User: A tryptophan sits on a strand of my target, a DUF2634 domain-containing protein from Ruminiclostridium.

The target sequence is: MEIEDFVLDDHYYETEAEGVLVKIHKDSMNQNTVAYANKILDLYFYKKPEIIEYILNYCVLDFYEGNYNRDEILERLKEADIEIVNDRWGCLSWKKHDLDEHIIQVEFNDEMQLSYVSIES

The starting 68-residue minibinder is: MEMTVSELIAELQRRLAETDDPYARFNIQESLERLRQIRALLGGGVRLELDVESNRVNSGQVQELLFQ

Predicted structure:
Amino acid sequence: MEIEDFVLDDHYYETEAEGVLVKIHKDSMNQNTVAYANKILDLYFYKKPEIIEYILNYCVLDFYEGNYNRDEILERLKEADIEIVNDRWGCLSWKKHDLDEHIIQVEFNDEMQLSYVSIES
Amino acid sequence: MEMTVSELIAELQRRLAETDDPYARFNIQESLERLRQIRALLGGGVRLELDVESNRVNSGQVQELLFQ
């Protein structure tokens, strides 16, 4: 991704790369946050099975096993959006999943180390 | 809303007792876990922002204190 690929929409500069929506907070947008976004996108695809396993075991199975089995949950989860807060951290957001109306988010830092998970309305 | 870690733990424990929504309860418990980690490392007097609608402590502050 290049800095000119991003289009400002409200509070975020946005682009789609490899089927993933990538958003950078407008107040943090520069060449360094674009470089970080490219690194995070590569790490996302490399670590995706580990990332999915992390959120499943953290909360997603507990919330959705009453309605769907594991394979149905995985199919309904869909693709995450990548949100870059600055050149050091951001979050993955599942907004378009077919499980319910809530948003599932997981925060990441350097090298896409996963941390805080939240359920948003 | 800005409060100390000790005040936020007490406030979120109160909110946890008052809600039966499992999604709100999950977010409150996650925030309590982070606050307890911060208290253990830096003390209960540290001041943080709480988003009252989501029951989340400010993510930028948490990232700076715990993960950087």
């Amino acid at each position: 991704m290049e800095i000119e690929d991003f289009v400002l929409d409200d509070h975020y500069y946005e682009t789609e790369a490899e089927g993933v929506l990538v958003k950078i907070h407008k107040d943090s947008m520069n060449q360094n946050t674009v470089a970080y976004a490219n690194k995070i996108l590569d790490l996302y695809f490399y670590k995706k099975p580990e990332i999915i396993e992390y959120i499943l075991n953290y909360c997603v199975l507990d919330f959705y096993e009453g309605n769907y089995n594991r394979d149905e949950i995985l199919e309904r989860l869909k693709e995450a959006d990548i949100e870059i807060v600055n050149d050091r951290w951001g979050c993955l957001s599942w907004k378009k999943h077919d499980l319910d109306e809530h948003i599932i988010q997981v925060e990441f830092n350097d090298e896409m180390q996963l941390s805080y998970v939240s359920i948003e309305s | 809303m800005e409060m100390t870690v000790s005040e936020l733990i007490a406030e979120l424990q109160r909110r946890l007792a008052e809600t039966d929504d499992p999604y709100a309860r999950f977010n409150i418990q996650e925030s309590l876990e982070r606050l307890r980690q911060i208290r253990a490392l830096l003390g209960g007097g540290v001041r943080l922002e709480l988003d009252v609608e989501s029951n989340r402590v400010n993510s930028g502050q948490v990232q700076e204190l715990l993960f950087q």

How do they meet?

Model: That tryptophan, target W89, lies against the binder's third helix. The binder's second helix covers target Y58, F63 and I119, while its third strand reaches toward target E107 and E120. All structures and outcomes here are computed predictions, with no laboratory measurement behind them.

User: What happens with R to Y at position 56 and S to P at position 59?

Model: Predicted affinity decreases, so the start remains the working design. Binder R56, on the third strand, forms salt bridges with target E107 and E120, and binder S59, in the third helix, hydrogen-bonds to that same E107. The replacements lack the charge and serine's small hydroxyl group, and no reliable pose emerges.

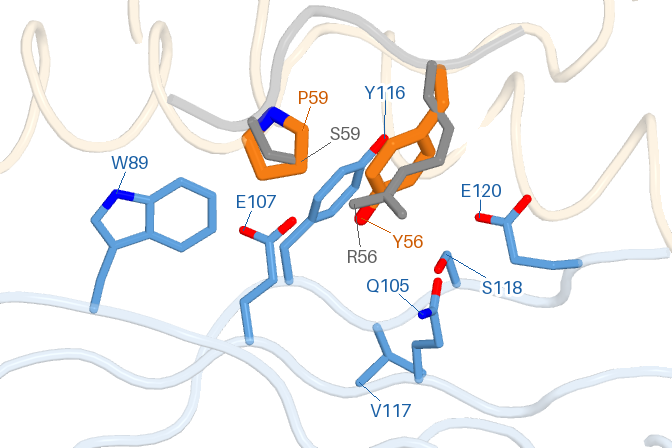
R to Y at position 56 and S to P at position 59, overlaid on the earlier pose near target W89, E107 and E120, with old side chains gray, new ones orange and target residues blue. Only one of the repeated predictions is pictured each time, with dashes for its possible hydrogen bonds; only those that persist from model to model count as bonds in the text.

User: And Y to Q at position 23 with R to D at position 56?

Model: Again predicted affinity decreases, with no dependable pose. Binder Y23, in the second helix, rests on target F63, H102 and I119. Glutamine lacks its ring, while aspartate at 56 would face acidic target residues. Either could be responsible.

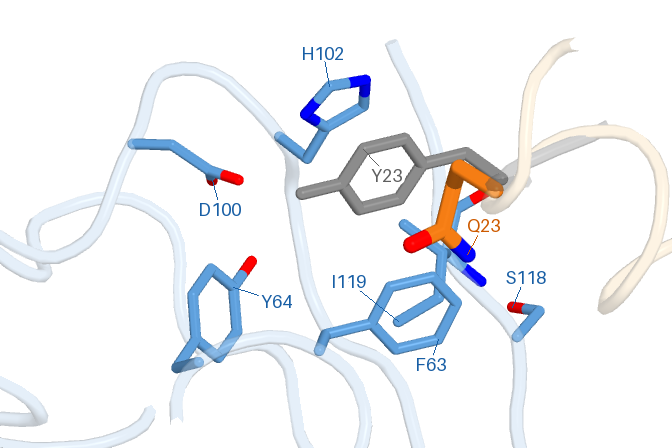
Y to Q at position 23, overlaid on the earlier pose near target F63, H102 and I119.

User: What about E to N at position 30 and S to E at position 59?

Model: This pair decreases predicted affinity and leaves the placement uncertain. Binder E30, in the second helix, hydrogen-bonds to target Y58. Glutamate at 59 might repel target E107, but the two effects cannot be separated.

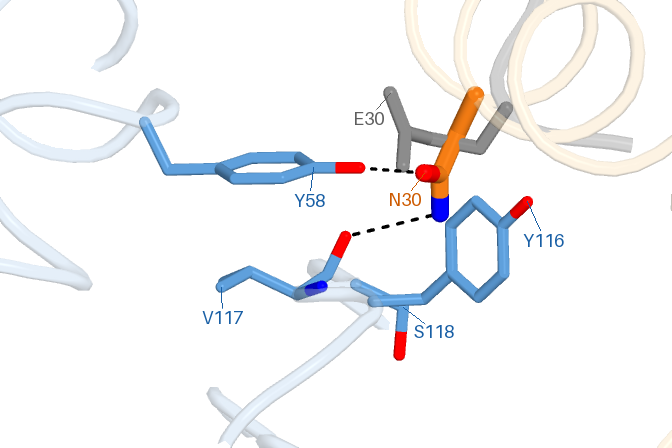
E to N at position 30, near target Y58 and Y116.

User: Take F to V at position 26 and E to A at position 30.

Model: Predicted affinity barely changes, and the working design stays. Binder F26, in the second helix, touches target Y58, C59, F63 and V117 through I119; valine keeps C59, F63 and I119. Alanine trades target Y58 for Y116. Binder Y23 shifts contacts and binder E33 reaches target Y58, perhaps compensating.

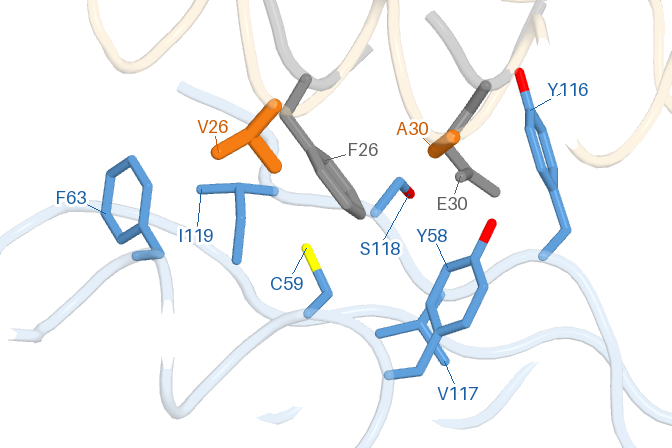
F to V at position 26 and E to A at position 30, near target Y58, F63 and I119.

User: How about Y to F at position 23 and Q to H at position 63?

Model: Predicted affinity increases, and this becomes the working design. Binder F23 keeps the ring's packing but loses a hydrogen bond to target D100. Binder H63, in the third helix, retains glutamine's contacts with target W89 and E107 but drops S115. These losses do not explain the gain, and neither edit is isolated.

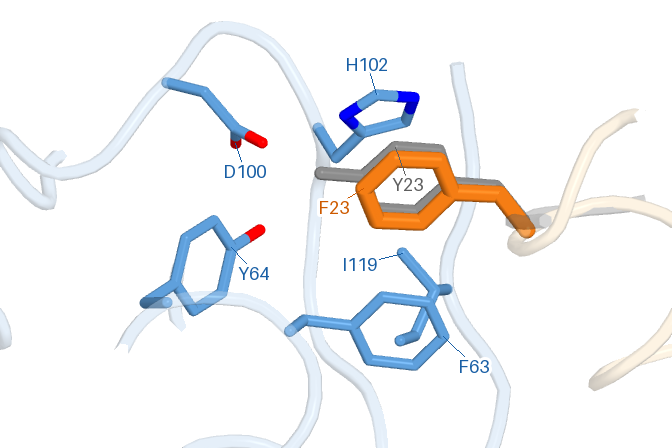
Y to F at position 23, near target F63, D100 and H102.

User: From there, F to N at position 26 and R to F at position 34?

Model: Predicted affinity decreases sharply, and no trustworthy pose remains. Asparagine puts a polar group into a largely hydrophobic target patch. Binder R34, in the second helix, has a salt bridge to target E107 that phenylalanine cannot make. Both may contribute.

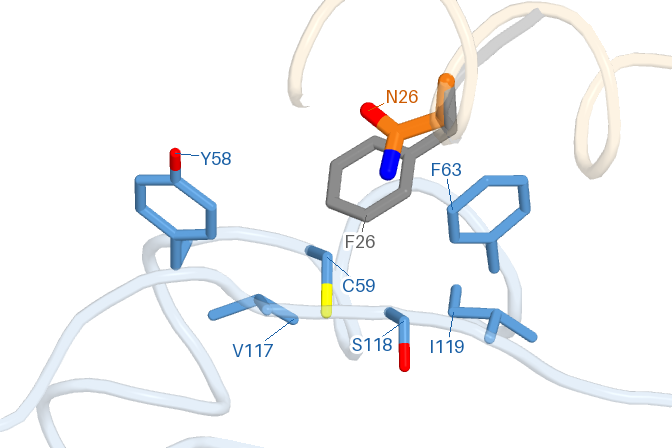
F to N at position 26, overlaid on the earlier pose near target C59, F63 and I119.

User: What does H to E at position 63 do alone?

Model: It causes a large decrease in predicted affinity, with no settled pose. Binder H63 lies against target W89 and hydrogen-bonds to E107. Since similarly sized glutamine also bonds there, charge repulsion is a likely cause.

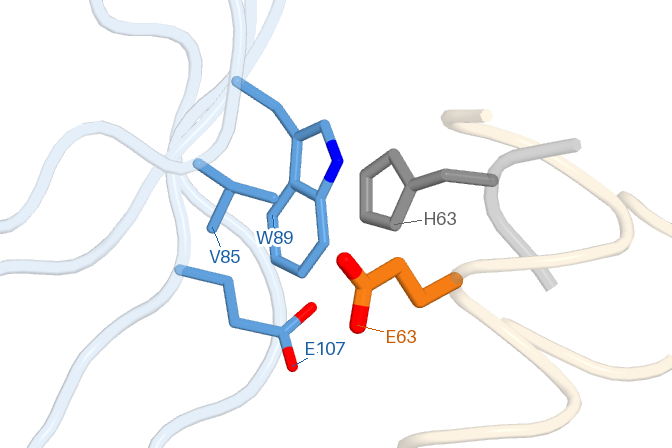
H to E at position 63, near target W89 and E107.

User: And E to K at position 30?

Model: Predicted affinity holds about level, and the edit is not kept. Lysine gives up the hydrogen bond to target Y58 and leans on target Y116. As the alanine design also suggests, that bond seems dispensable.

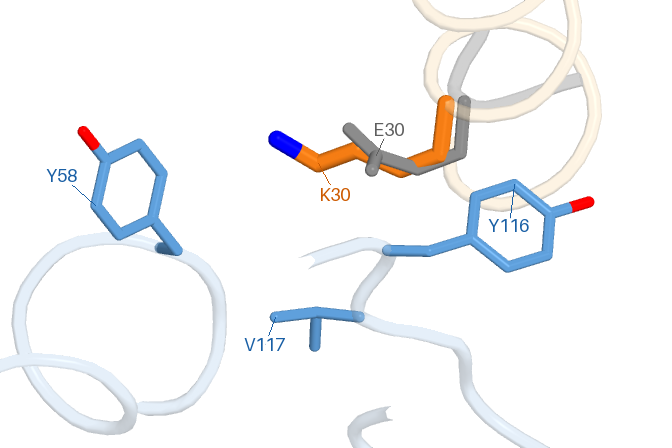
E to K at position 30, near target Y58 and Y116.

User: What about N to Y at position 27 with V to E at position 57?

Model: There is a steep decrease in predicted affinity, and the pose is unresolved. Binder N27, in the second helix, hydrogen-bonds to the backbone of target I119, where tyrosine may be too bulky. Binder V57, on the third strand, only grazes target Y116, but glutamate there could also interfere.

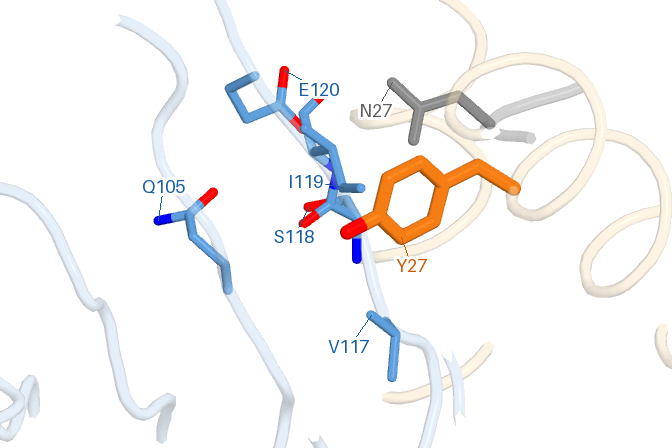
N to Y at position 27, overlaid on the earlier pose near target S118 and I119.

User: Consider S to E at position 31 and R to L at position 56.

Model: Together they decrease predicted affinity greatly, leaving no credible pose. Binder S31, in the second helix, hydrogen-bonds to target Y116, and glutamate may crowd it. Leucine cannot replace the salt bridges of binder R56.

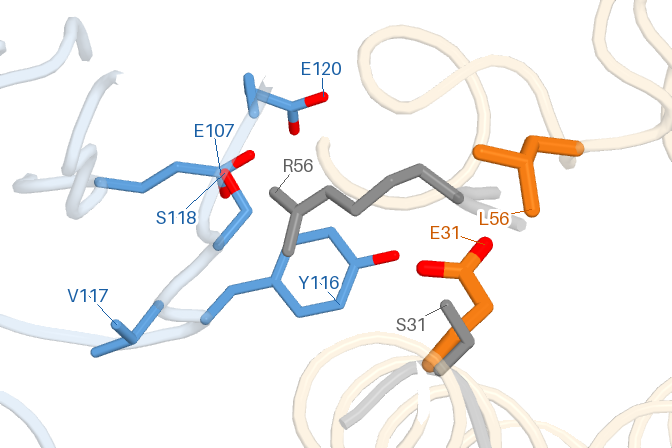
S to E at position 31 and R to L at position 56, overlaid on the earlier pose near target E107, Y116 and E120.

User: What about S to M at position 31 by itself?

Model: Predicted affinity decreases steeply, without a reliable pose. Methionine is longer than serine and lacks its hydroxyl, suggesting that the spot beside target Y116 suits a small hydrogen-bonding side chain.

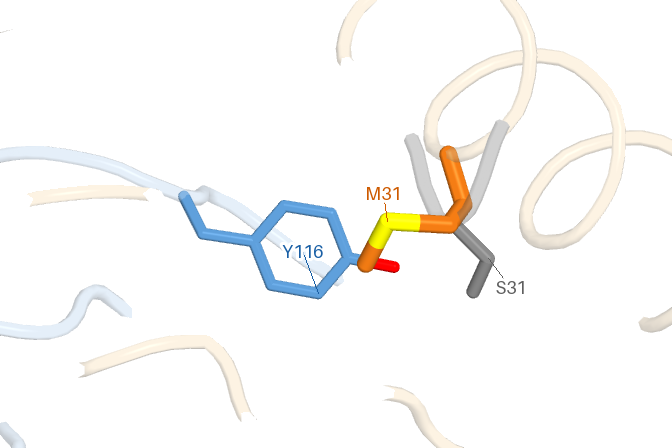
S to M at position 31, near target Y116.

User: And H to V at position 63?

Model: The decrease in predicted affinity is large, and placement is uncertain. Valine, like glutamate, has no side-chain hydrogen to donate to target E107, whereas histidine and glutamine do. That bond probably matters.

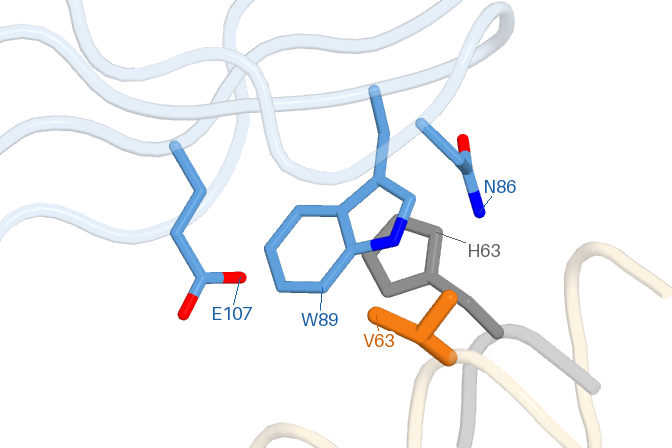
H to V at position 63, near target W89 and E107.

User: How do S to P at position 31 and R to I at position 34 fare?

Model: Predicted affinity decreases heavily, with no convincing pose. Proline removes the hydroxyl that bonds to target Y116 and may distort the binder's helix. Isoleucine removes a charge paired with target E107.

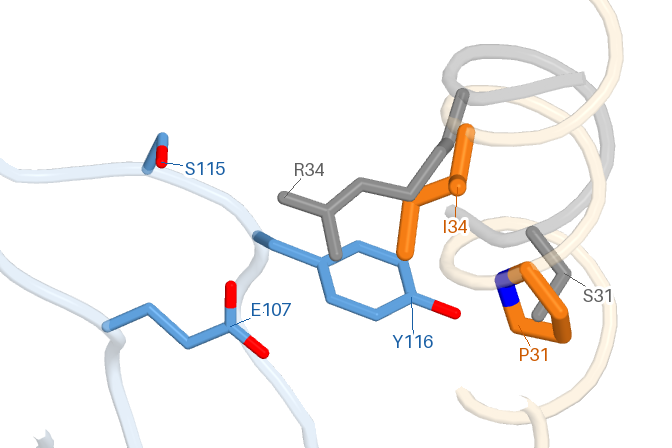
S to P at position 31 and R to I at position 34, overlaid on the earlier pose near target E107 and Y116.

User: Take F to V at position 23 with S to M at position 59.

Model: A large decrease in predicted affinity follows, and the pose is undetermined. Valine may be too short to span target F63, H102 and I119, while methionine cannot reproduce serine's bond to target E107.

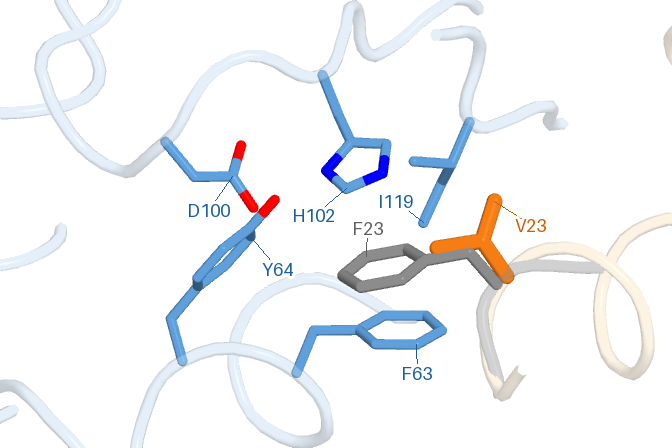
F to V at position 23, overlaid on the earlier pose near target F63, H102 and I119.

User: What about M to L at position 3 and G to R at position 60?

Model: Predicted affinity increases greatly, giving a new working design. Binder position 3, on the first strand, has no lasting target contact either way. In the third helix, glycine only brushes target W89, while arginine lightly reaches H25, V85 and N86 too. Binder E30 and R56 gain hydrogen bonds to the target backbone. Arginine is the more plausible contributor, though it is not isolated.

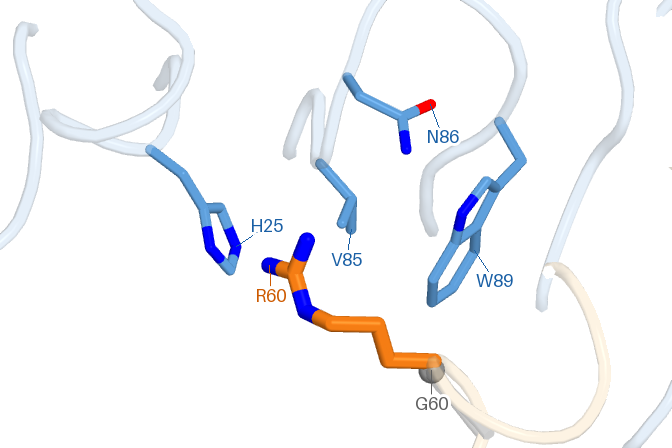
G to R at position 60, near target H25, V85 and W89.

User: And F to A at position 67?

Model: This increases predicted affinity and joins the working design. Both side chains, in the binder's third helix, scarcely reach target R88, so the contacts do not explain the gain.

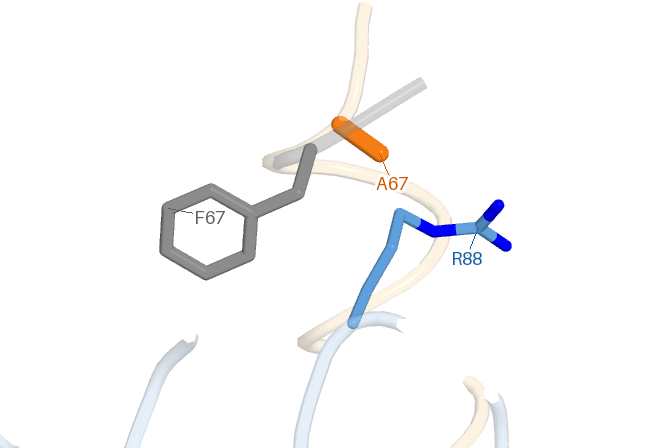
F to A at position 67, near target R88.

User: How about R to D at position 34 with R to I at position 60?

Model: Predicted affinity decreases sharply, with no dependable pose. In the working design, binder R60 forms a salt bridge with target D27, hydrogen-bonds to H25 and lies against V85 and W89. Isoleucine cannot make those polar links, and aspartate at 34 may repel target E107.

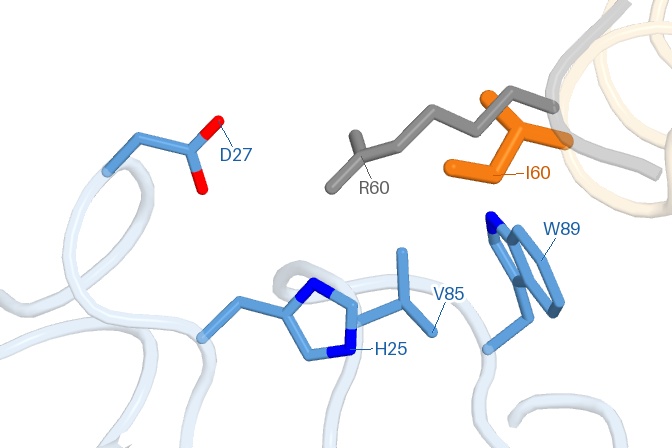
R to I at position 60, overlaid on the earlier pose near target H25, D27 and W89.

User: And R to F at position 56 with H to F at position 63?

Model: These bring a large decrease in predicted affinity and no clear placement. Binder R56 bonds to target E120 and the backbone of Y116 and V117, and binder H63 to target E107. Phenylalanine offers packing but none of these polar interactions.

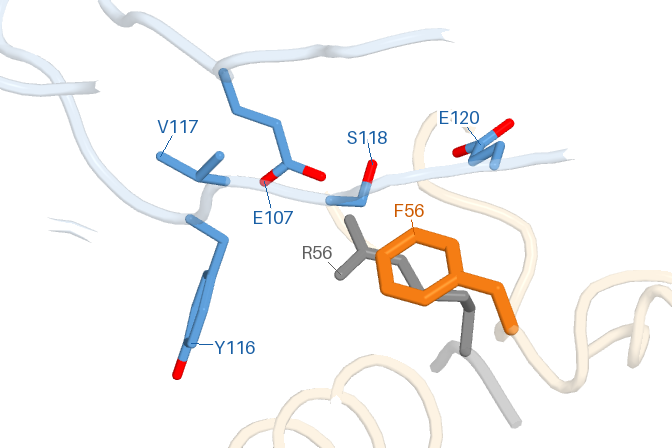
R to F at position 56, near target Y116, V117 and E120.

User: Which design comes out best overall?

Model: The working design, with binder L3, F23, R60, H63 and A67. Its predicted affinity is far above the start's, and its modelled interface is confident.

Its sequence is: MELTVSELIAELQRRLAETDDPFARFNIQESLERLRQIRALLGGGVRLELDVESNRVNSRQVHELLAQ

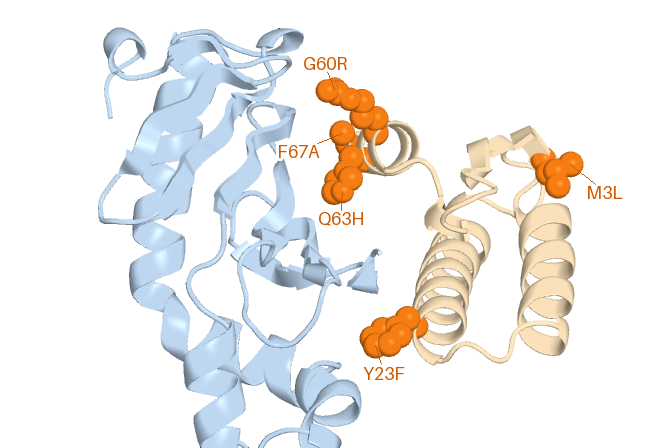
The final complex, with the target pale blue, the binder pale orange and side chains that differ from the start as orange spheres.

User: What does this target want from a binder?

Model: The predictions favor hydrophobic cover over target F63 and I119, from an aromatic ring at binder position 23 and a nonpolar side chain at 26. Around target E107, E120 and D27, they favor positive charges and hydrogen-bond donors: binder R34, R56, S59, R60 and H63, the last three also lying against target W89. Binder S31 suits target Y116, and binder N27 meets the target backbone. Binder position 30 appears more tolerant, and alanine is favored over phenylalanine at 67.

The predictions argue against acidic or purely nonpolar replacements facing the target's acidic residues, and against bulk at binder position 31. The evidence is most direct at binder positions 31, 63 and 67, since the other preferences rest largely on paired edits.